# Nanobody mutations at the surface of a DUF5659 protein

The target was a DUF5659 domain-containing protein from Ignavibacteriota, and the sequence used may represent only one domain.

Target sequence: MYKTKDFYLTAVLVLQGYKIKEHINENNKSVFYFEDSEGLRALVQDYFYDKVRVSPHQFQTSIKTVKALMYN

Starting nanobody sequence: QVQLQESGGGLVQAGGSLRLSCAASGNTDNIYETGWYRQAPGKEREFVASIDSGGSTDYADSVKGRFTISRDNAKNTVYLQMNSLKPEDTAVYYCAVIRLVPGPGFEVEQYWGQGTQVTVSS

A model of the two together, with the target as the first chain:
Amino acid sequence: MYKTKDFYLTAVLVLQGYKIKEHINENNKSVFYFEDSEGLRALVQDYFYDKVRVSPHQFQTSIKTVKALMYN
Amino acid sequence: QVQLQESGGGLVQAGGSLRLSCAASGNTDNIYETGWYRQAPGKEREFVASIDSGGSTDYADSVKGRFTISRDNAKNTVYLQMNSLKPEDTAVYYCAVIRLVPGPGFEVEQYWGQGTQVTVSS
């Protein structure tokens, strides 16, 4: 499992079709889990190297998806 | 740490109105969004309404046109005005806050209030 606490990275992963497998809230801090894959790791690297480009409206939609999961 | 105190719940007849309040205290910096959620017995918790730091609002389809979310920044309080209430609106209503905290990335913190009961009689 790949895990991250980064909210915007999580939204980018969701936008690109990766599914959040689990959300855990520990001491009021959210942790998001994804099934690990080489495609996911490549996207994570591209994200931190500032190589990802997204539609602003699609990004807004993915943020809403992440928030909806947090409230379950 | 953020503490949330809900108030304004109660018993009301169908067609009536209530106004819920969510007062935030503690470390209220970096609040990204405040929302209202509700849970009826035997059902999953569901989204009702939210307001972000820029004032943009969102509503569940089931409450659009009947409920209004608003914020008083001077009081650190978010309100939910509930009009045209229906028996289906009967639930415990929870206030929730998301803080977005800078670090190596942007980490998210989530806080919940204790809930306030809304009961709508037919």

The target site included helical residues F7, Y8, K64, K67, M70 and Y71, strand residues N25, K29 and S30, and loop residues K5, D6, N28 and N72. The nanobody engaged it mainly through CDR3. Numbering is sequential along each chain and follows no antibody scheme.

Nothing was measured: all structures and binding effects were predicted by a model. Each mutant was made from, and compared with, the template, meaning the best design up to that point.

## E33R, E109W and Q110N

Introducing E33R, E109W and Q110N gave looser predicted binding. In the template, binder E33 (CDR1) and E109 (CDR3) formed salt bridges with target K67 and K29, while Q110 hydrogen-bonded to target N25, N28 and M70. The mutant could not be placed reliably. Arginine facing K67 may have been repelled, but no mutation was isolated.

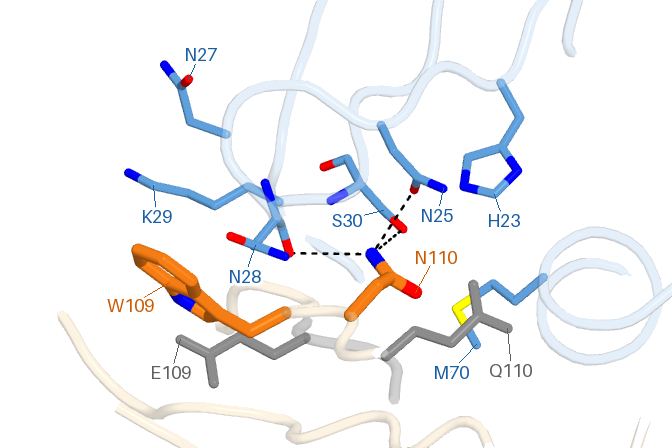
Q110N and E109W near target N25, N28, K29 and M70, with old side chains gray, new ones orange and target residues blue. Throughout, dashed lines are the polar contacts of just the one model drawn; the description keeps to bonds found in a majority of the models.

## F106Y

For F106Y, the binding outlook was likely neutral. Both aromatic residues at this CDR3 position lay against target Y8 and made a backbone hydrogen bond with target F7. The added hydroxyl apparently offered little, despite new contacts elsewhere with target Y71 and N28.

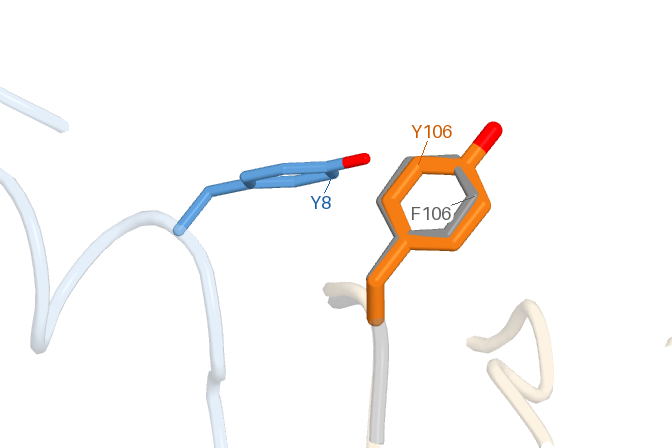
F106Y beside target Y8.

## E33W and L100Y

Together, E33W and L100Y were predicted to be unfavorable for binding. The pair removed the binder's carboxylate beside target K67 and enlarged the CDR3 leucine that had rested on target F7 and Y8. No dependable complex emerged, perhaps because of lost charge pairing, added bulk or both.

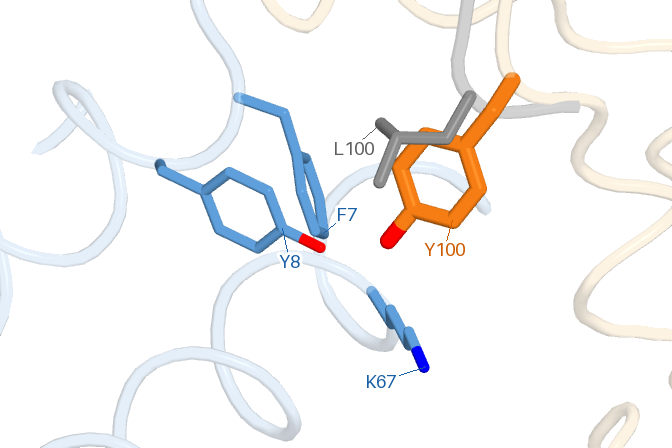
L100Y with target F7, Y8 and K67.

## Y32R and E107Q

With Y32R and E107Q, the model predicted weaker binding. Binder Y32 in CDR1 had lain against target F7, and E107 in CDR3 had paired with target K5. The mutant's position was uncertain. Both mutations made the binder more positive, which plausibly suited this lysine-rich site poorly.

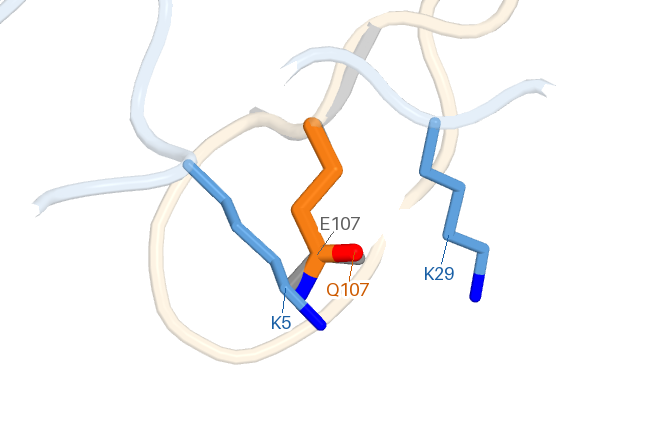
E107Q near target K5 and K29.

## V108Y and E109R

The binding outlook for V108Y with E109R was likely negative. Binder V108 in CDR3 had nestled among target F7, F32 and M70, and E109 had paired with target K29. The model found no convincing arrangement; crowding by tyrosine and repulsion of arginine were both possible causes.

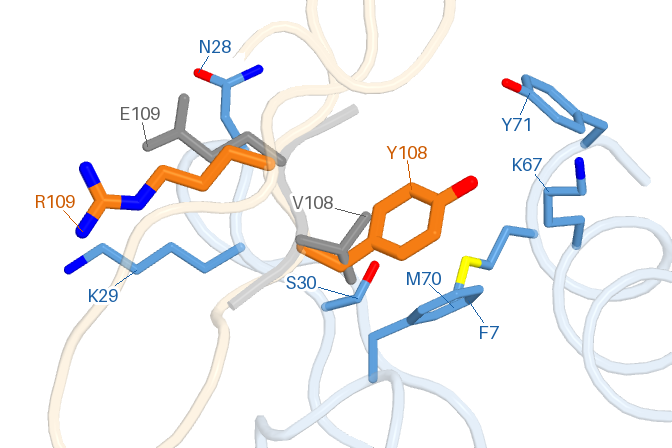
V108Y and E109R with target F7, K29, S30 and M70.

## V108Y and Q110S

V108Y combined with Q110S was also computed to be unfavorable, again leaving the binding mode unresolved. Serine was probably too short to reproduce the reach of binder Q110 to target N25 and M70. The recurrence of V108Y cast suspicion on the large ring without isolating its effect.

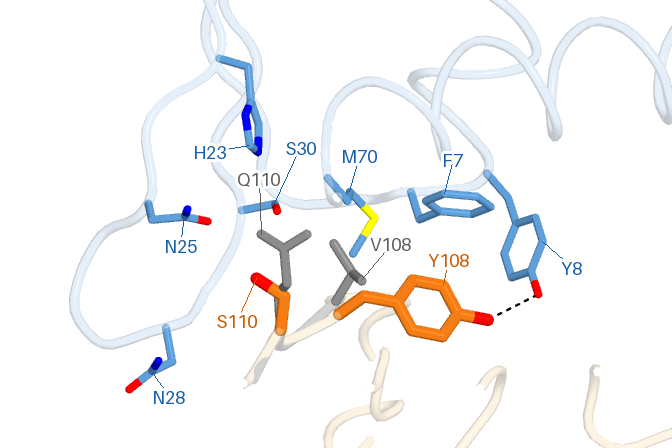
V108Y and Q110S with target F7, N25, N28 and M70.

## L100D, G105R and Y111F

Introducing L100D, G105R and Y111F into CDR3 loosened predicted binding. Binder L100 had covered target F7 and Y8, G105 had grazed target D6, and Y111 had leaned on target N28. No trustworthy placement resulted. A charge against aromatic rings or the loss of glycine's flexibility could have been responsible.

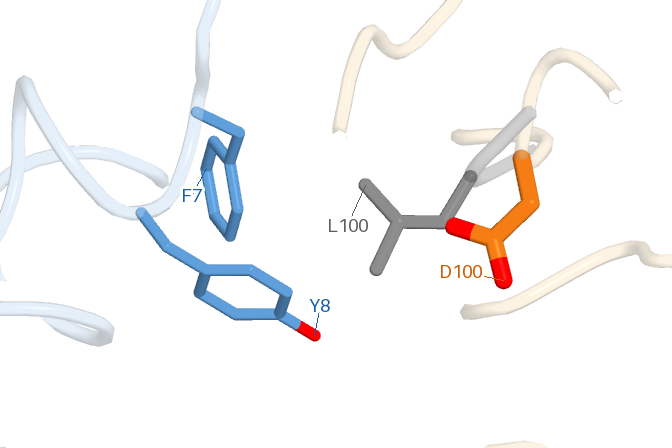
L100D beside target F7 and Y8.

## D58E

D58E was neutral for predicted binding. The CDR2 aspartate had only skimmed target K64, whereas the longer glutamate reached it in a salt bridge. Binder I98 meanwhile lost its packing on target K67, possibly offsetting the gain. The template was retained.

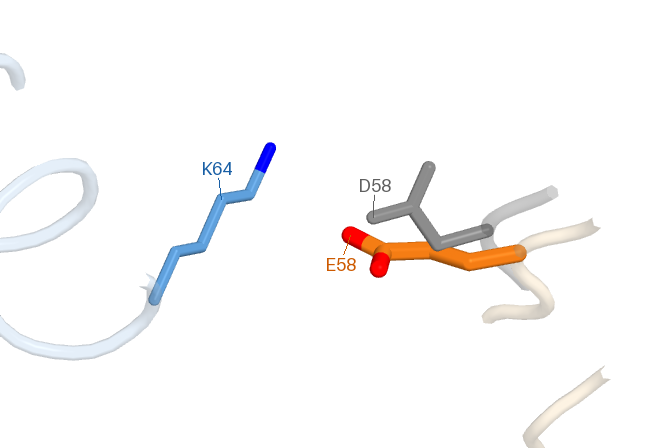
D58E beside target K64.

## E109G

The binding outlook for E109G was likely neutral as well. Glycine gave up the salt bridge to target K29, keeping only faint contact with that stretch, and binder Q110 lost its hydrogen bond to target N25. Neither interaction therefore seemed essential.

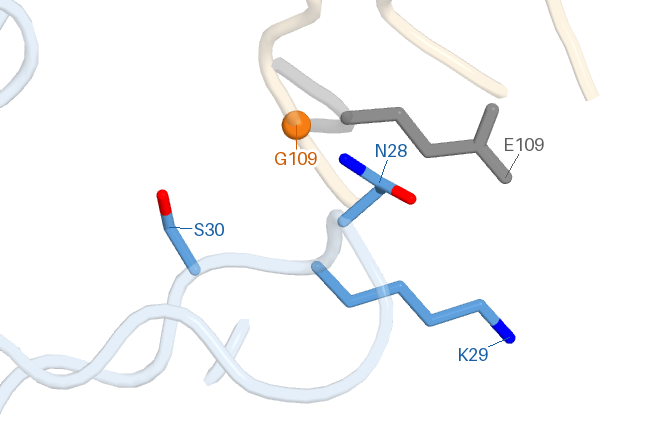
E109G near target N28, K29 and S30.

## E33Q

E33Q was predicted to be unfavorable for binding. Glutamine kept the approximate shape of the glutamate that had paired with target K67 but lacked its charge, and the complex could no longer be modelled with confidence. This suggested that the negative charge itself mattered.

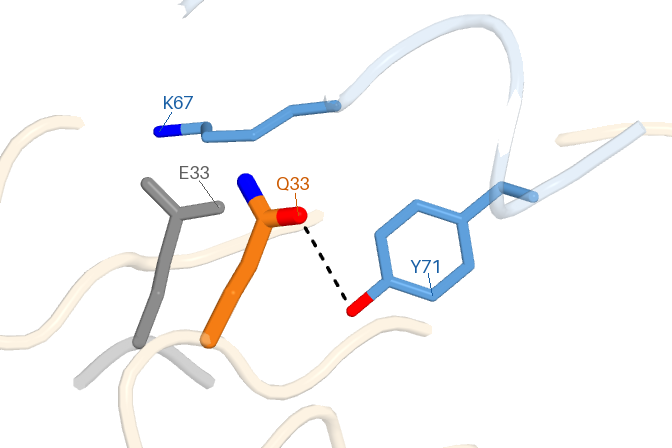
E33Q near target K67 and Y71.

## D58E, F106W and Q110L

Introducing D58E, F106W and Q110L gave tighter predicted binding, and this mutant became the template. Binder L110 kept its backbone bonds to target N28 and its packing on M70, exchanging glutamine's hydrogen bonds to N25 and M70 for contact with target Y71. W106 preserved the contacts with target F7 and Y8, and E58 only brushed target K64 here. Elsewhere, binder E33 gained a hydrogen bond to Y71.

Better nonpolar packing was a plausible explanation, since D58E alone had been neutral, but the contributions could not be separated.

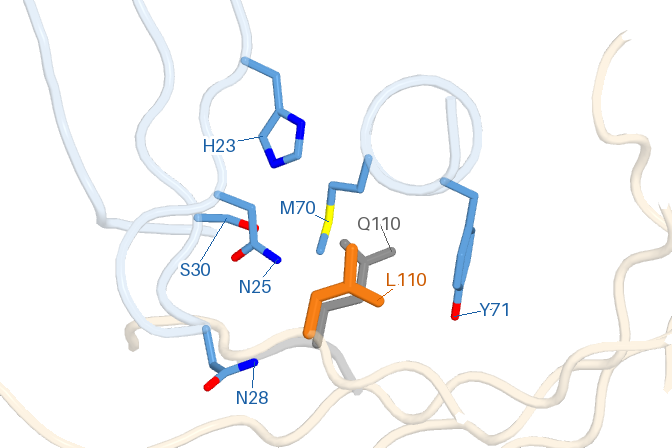
Q110L with target N25, N28, M70 and Y71.

## Y32E

For Y32E, the binding outlook was likely positive, and the mutation was carried forward. Tyrosine had rested on target F7; glutamate instead formed a salt bridge with target K67, joining binder E33 at that lysine. Framework R45 gained a hydrogen bond to the backbone of target Y71, while binder L100 left target Y8. Charge pairing apparently outweighed the lost packing.

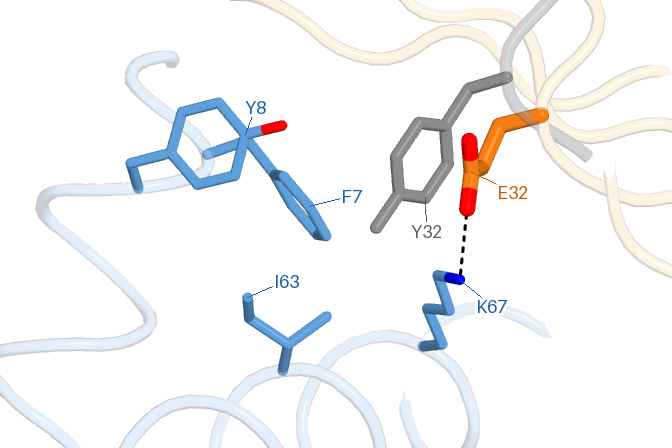
Y32E with target F7, Y8, I63 and K67.

## V108Y

V108Y alone was predicted to be strongly unfavorable. Tyrosine kept the backbone bond to target S30 and the packing on F7 and M70, but touched target K67 instead of F32. Binder E33 lost its salt bridge to K67, and R45 its bond to target Y71. The ring seemed too large for the space, disturbing its neighbors.

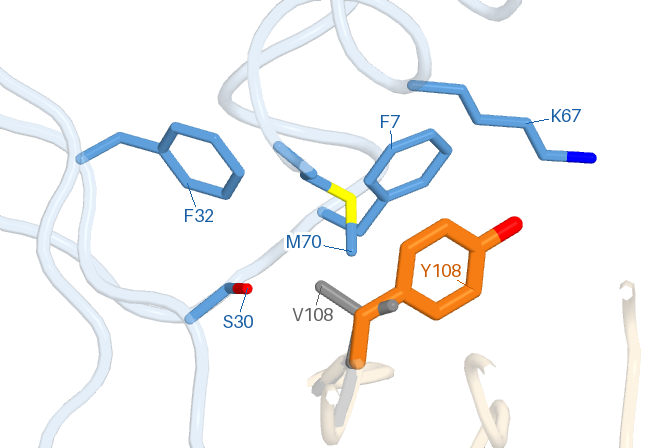
V108Y with target F7, S30, F32, K67 and M70.

## E58D, W106F and L110N

Introducing E58D, W106F and L110N weakened predicted binding. Binder D58 lost the salt bridge that E58 made with target K64 in the current template, while F106 kept tryptophan's contacts. N110 gained a hydrogen bond to the backbone of target M70 but surrendered leucine's packing on N25, M70 and Y71. This was consistent with a nonpolar preference at 110, without proving it.

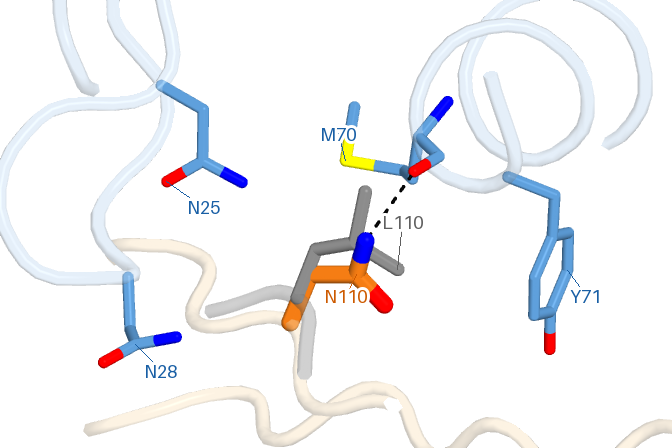
L110N with target N25, N28, M70 and Y71.

## E32Y and I98P

The binding outlook for E32Y with I98P was likely very negative, and no credible complex was obtained. The reversion removed a salt bridge to target K67. Proline replaced the CDR3 isoleucine that had packed against target K67, M70 and Y71, and may also have distorted the backbone.

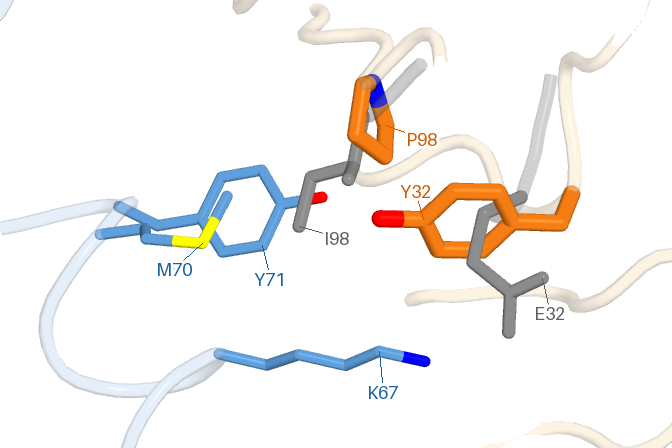
I98P and E32Y near target K67, M70 and Y71.

## E32Y and W106F

E32Y with W106F was unfavorable for predicted binding. Binder Y32 returned to target F7, abandoning the salt bridge with K67, and E107 lost its pairing with target K29. F106 kept tryptophan's contacts and added a backbone hydrogen bond to target D6. Given the earlier gain from Y32E, its reversal could explain the decline, leaving the value of tryptophan uncertain.

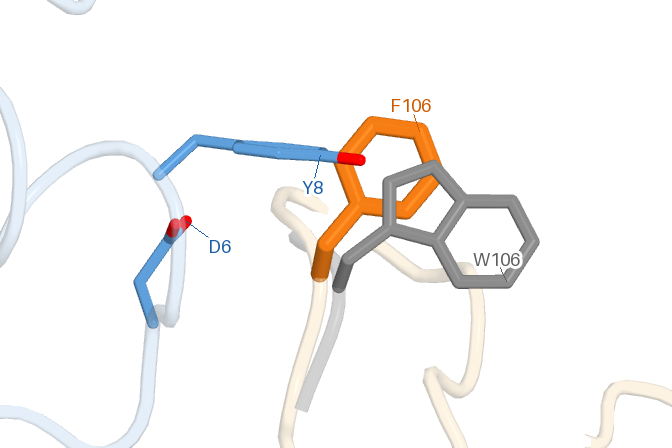
W106F beside target D6 and Y8.

## E33T

With E33T, the model predicted looser binding. Glutamate had formed a salt bridge with target K67 and a hydrogen bond with Y71; threonine hydrogen-bonded to the lysine and packed on the tyrosine. Binder R45 also lost its bond to Y71. As with glutamine, a neutral polar group appeared to be a poor substitute for the charge.

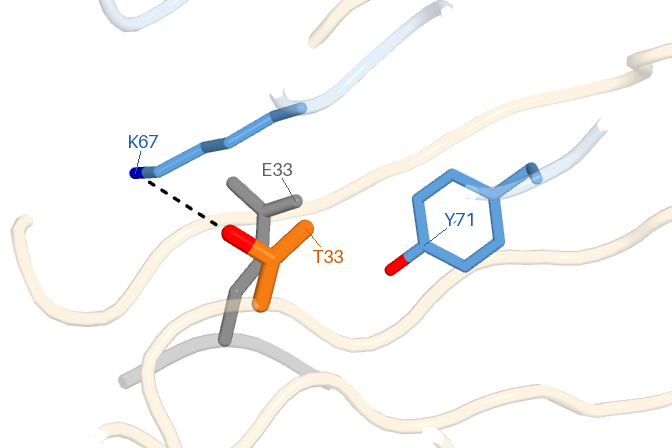
E33T beside target K67 and Y71.

## V101L and V108A

For V101L with V108A, the binding outlook was likely positive, and both entered the template. In CDR3, V101 had made no lasting target contact, and leucine only grazed target K29. Binder A108 kept the backbone bond to target S30 and the packing on M70, but no longer reached target F7 or F32. Binder E109 regained its salt bridge with K29.

A smaller residue at 108 may have let the loop settle, in keeping with the tyrosine result. The contacts did not clearly explain the gain, however, and neither mutation was tested alone.

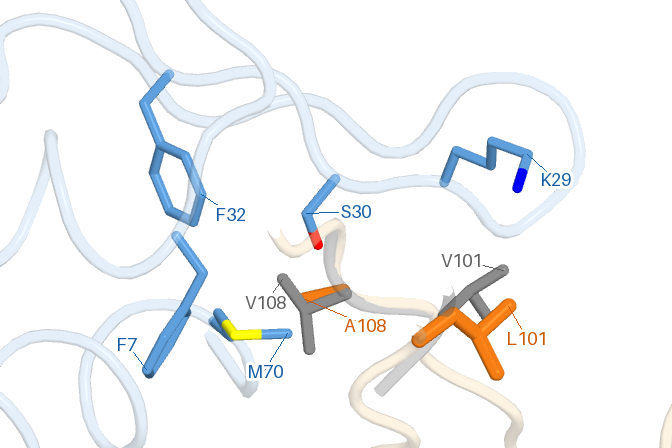
V108A and V101L with target F7, K29, S30, F32 and M70.

## I98K

I98K was computed to be strongly unfavorable for binding. Of isoleucine's packing on target K67, M70 and Y71, lysine kept only the contact with M70, and it brought a positive charge close to K67. Repulsion and lost hydrophobic contact probably acted together.

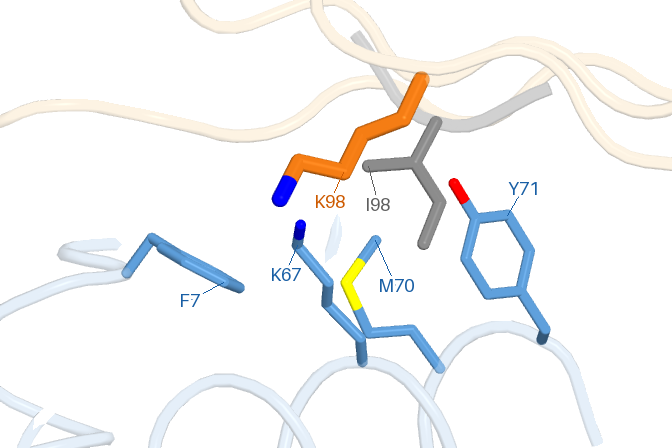
I98K with target F7, K67, M70 and Y71.

## The final design and the preferences of the site

The best design carried Y32E, D58E, V101L, F106W, V108A and Q110L. Its predicted binding was far better than that of the starting nanobody, although confidence in the modelled interface was only moderate.

Final nanobody sequence: QVQLQESGGGLVQAGGSLRLSCAASGNTDNIEETGWYRQAPGKEREFVASIDSGGSTEYADSVKGRFTISRDNAKNTVYLQMNSLKPEDTAVYYCAVIRLLPGPGWEAELYWGQGTQVTVSS

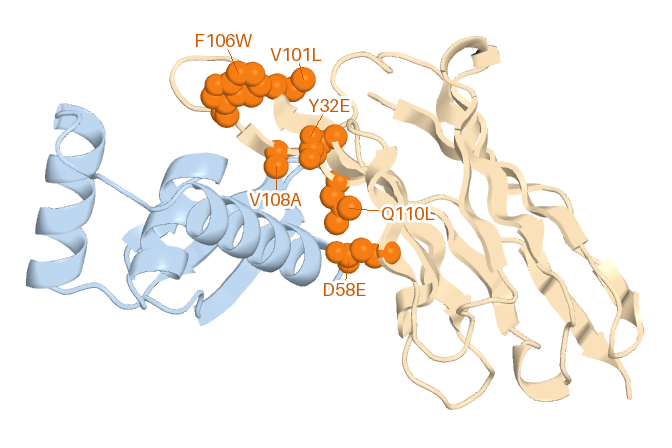
The final complex, with the target pale blue, the binder pale orange and side chains that differ from the start shown as orange spheres.

The predictions favored glutamates at binder positions 32 and 33, facing target K67, and each was supported by single mutations. Salt bridges from binder E58 to target K64 and from E109 to K29 appeared less important, and the role of E107 was never isolated.

They also favored nonpolar cover for target M70 and Y71, supplied by binder I98 and, on less direct evidence, L110. Binder Y37, A96 and W112 packed on Y71 too but were never varied. Binder L100 and an aromatic residue at 106 covered target F7 and Y8. The CDR3 backbone at 106, 108 and 110 bonded to target F7, S30 and N28, respectively, with a small side chain preferred at 108.

The predictions argued against removing the negative charge at 32 or 33, placing a positive charge near target K67, replacing the hydrophobic side chain at 98, or introducing a bulky ring at 108.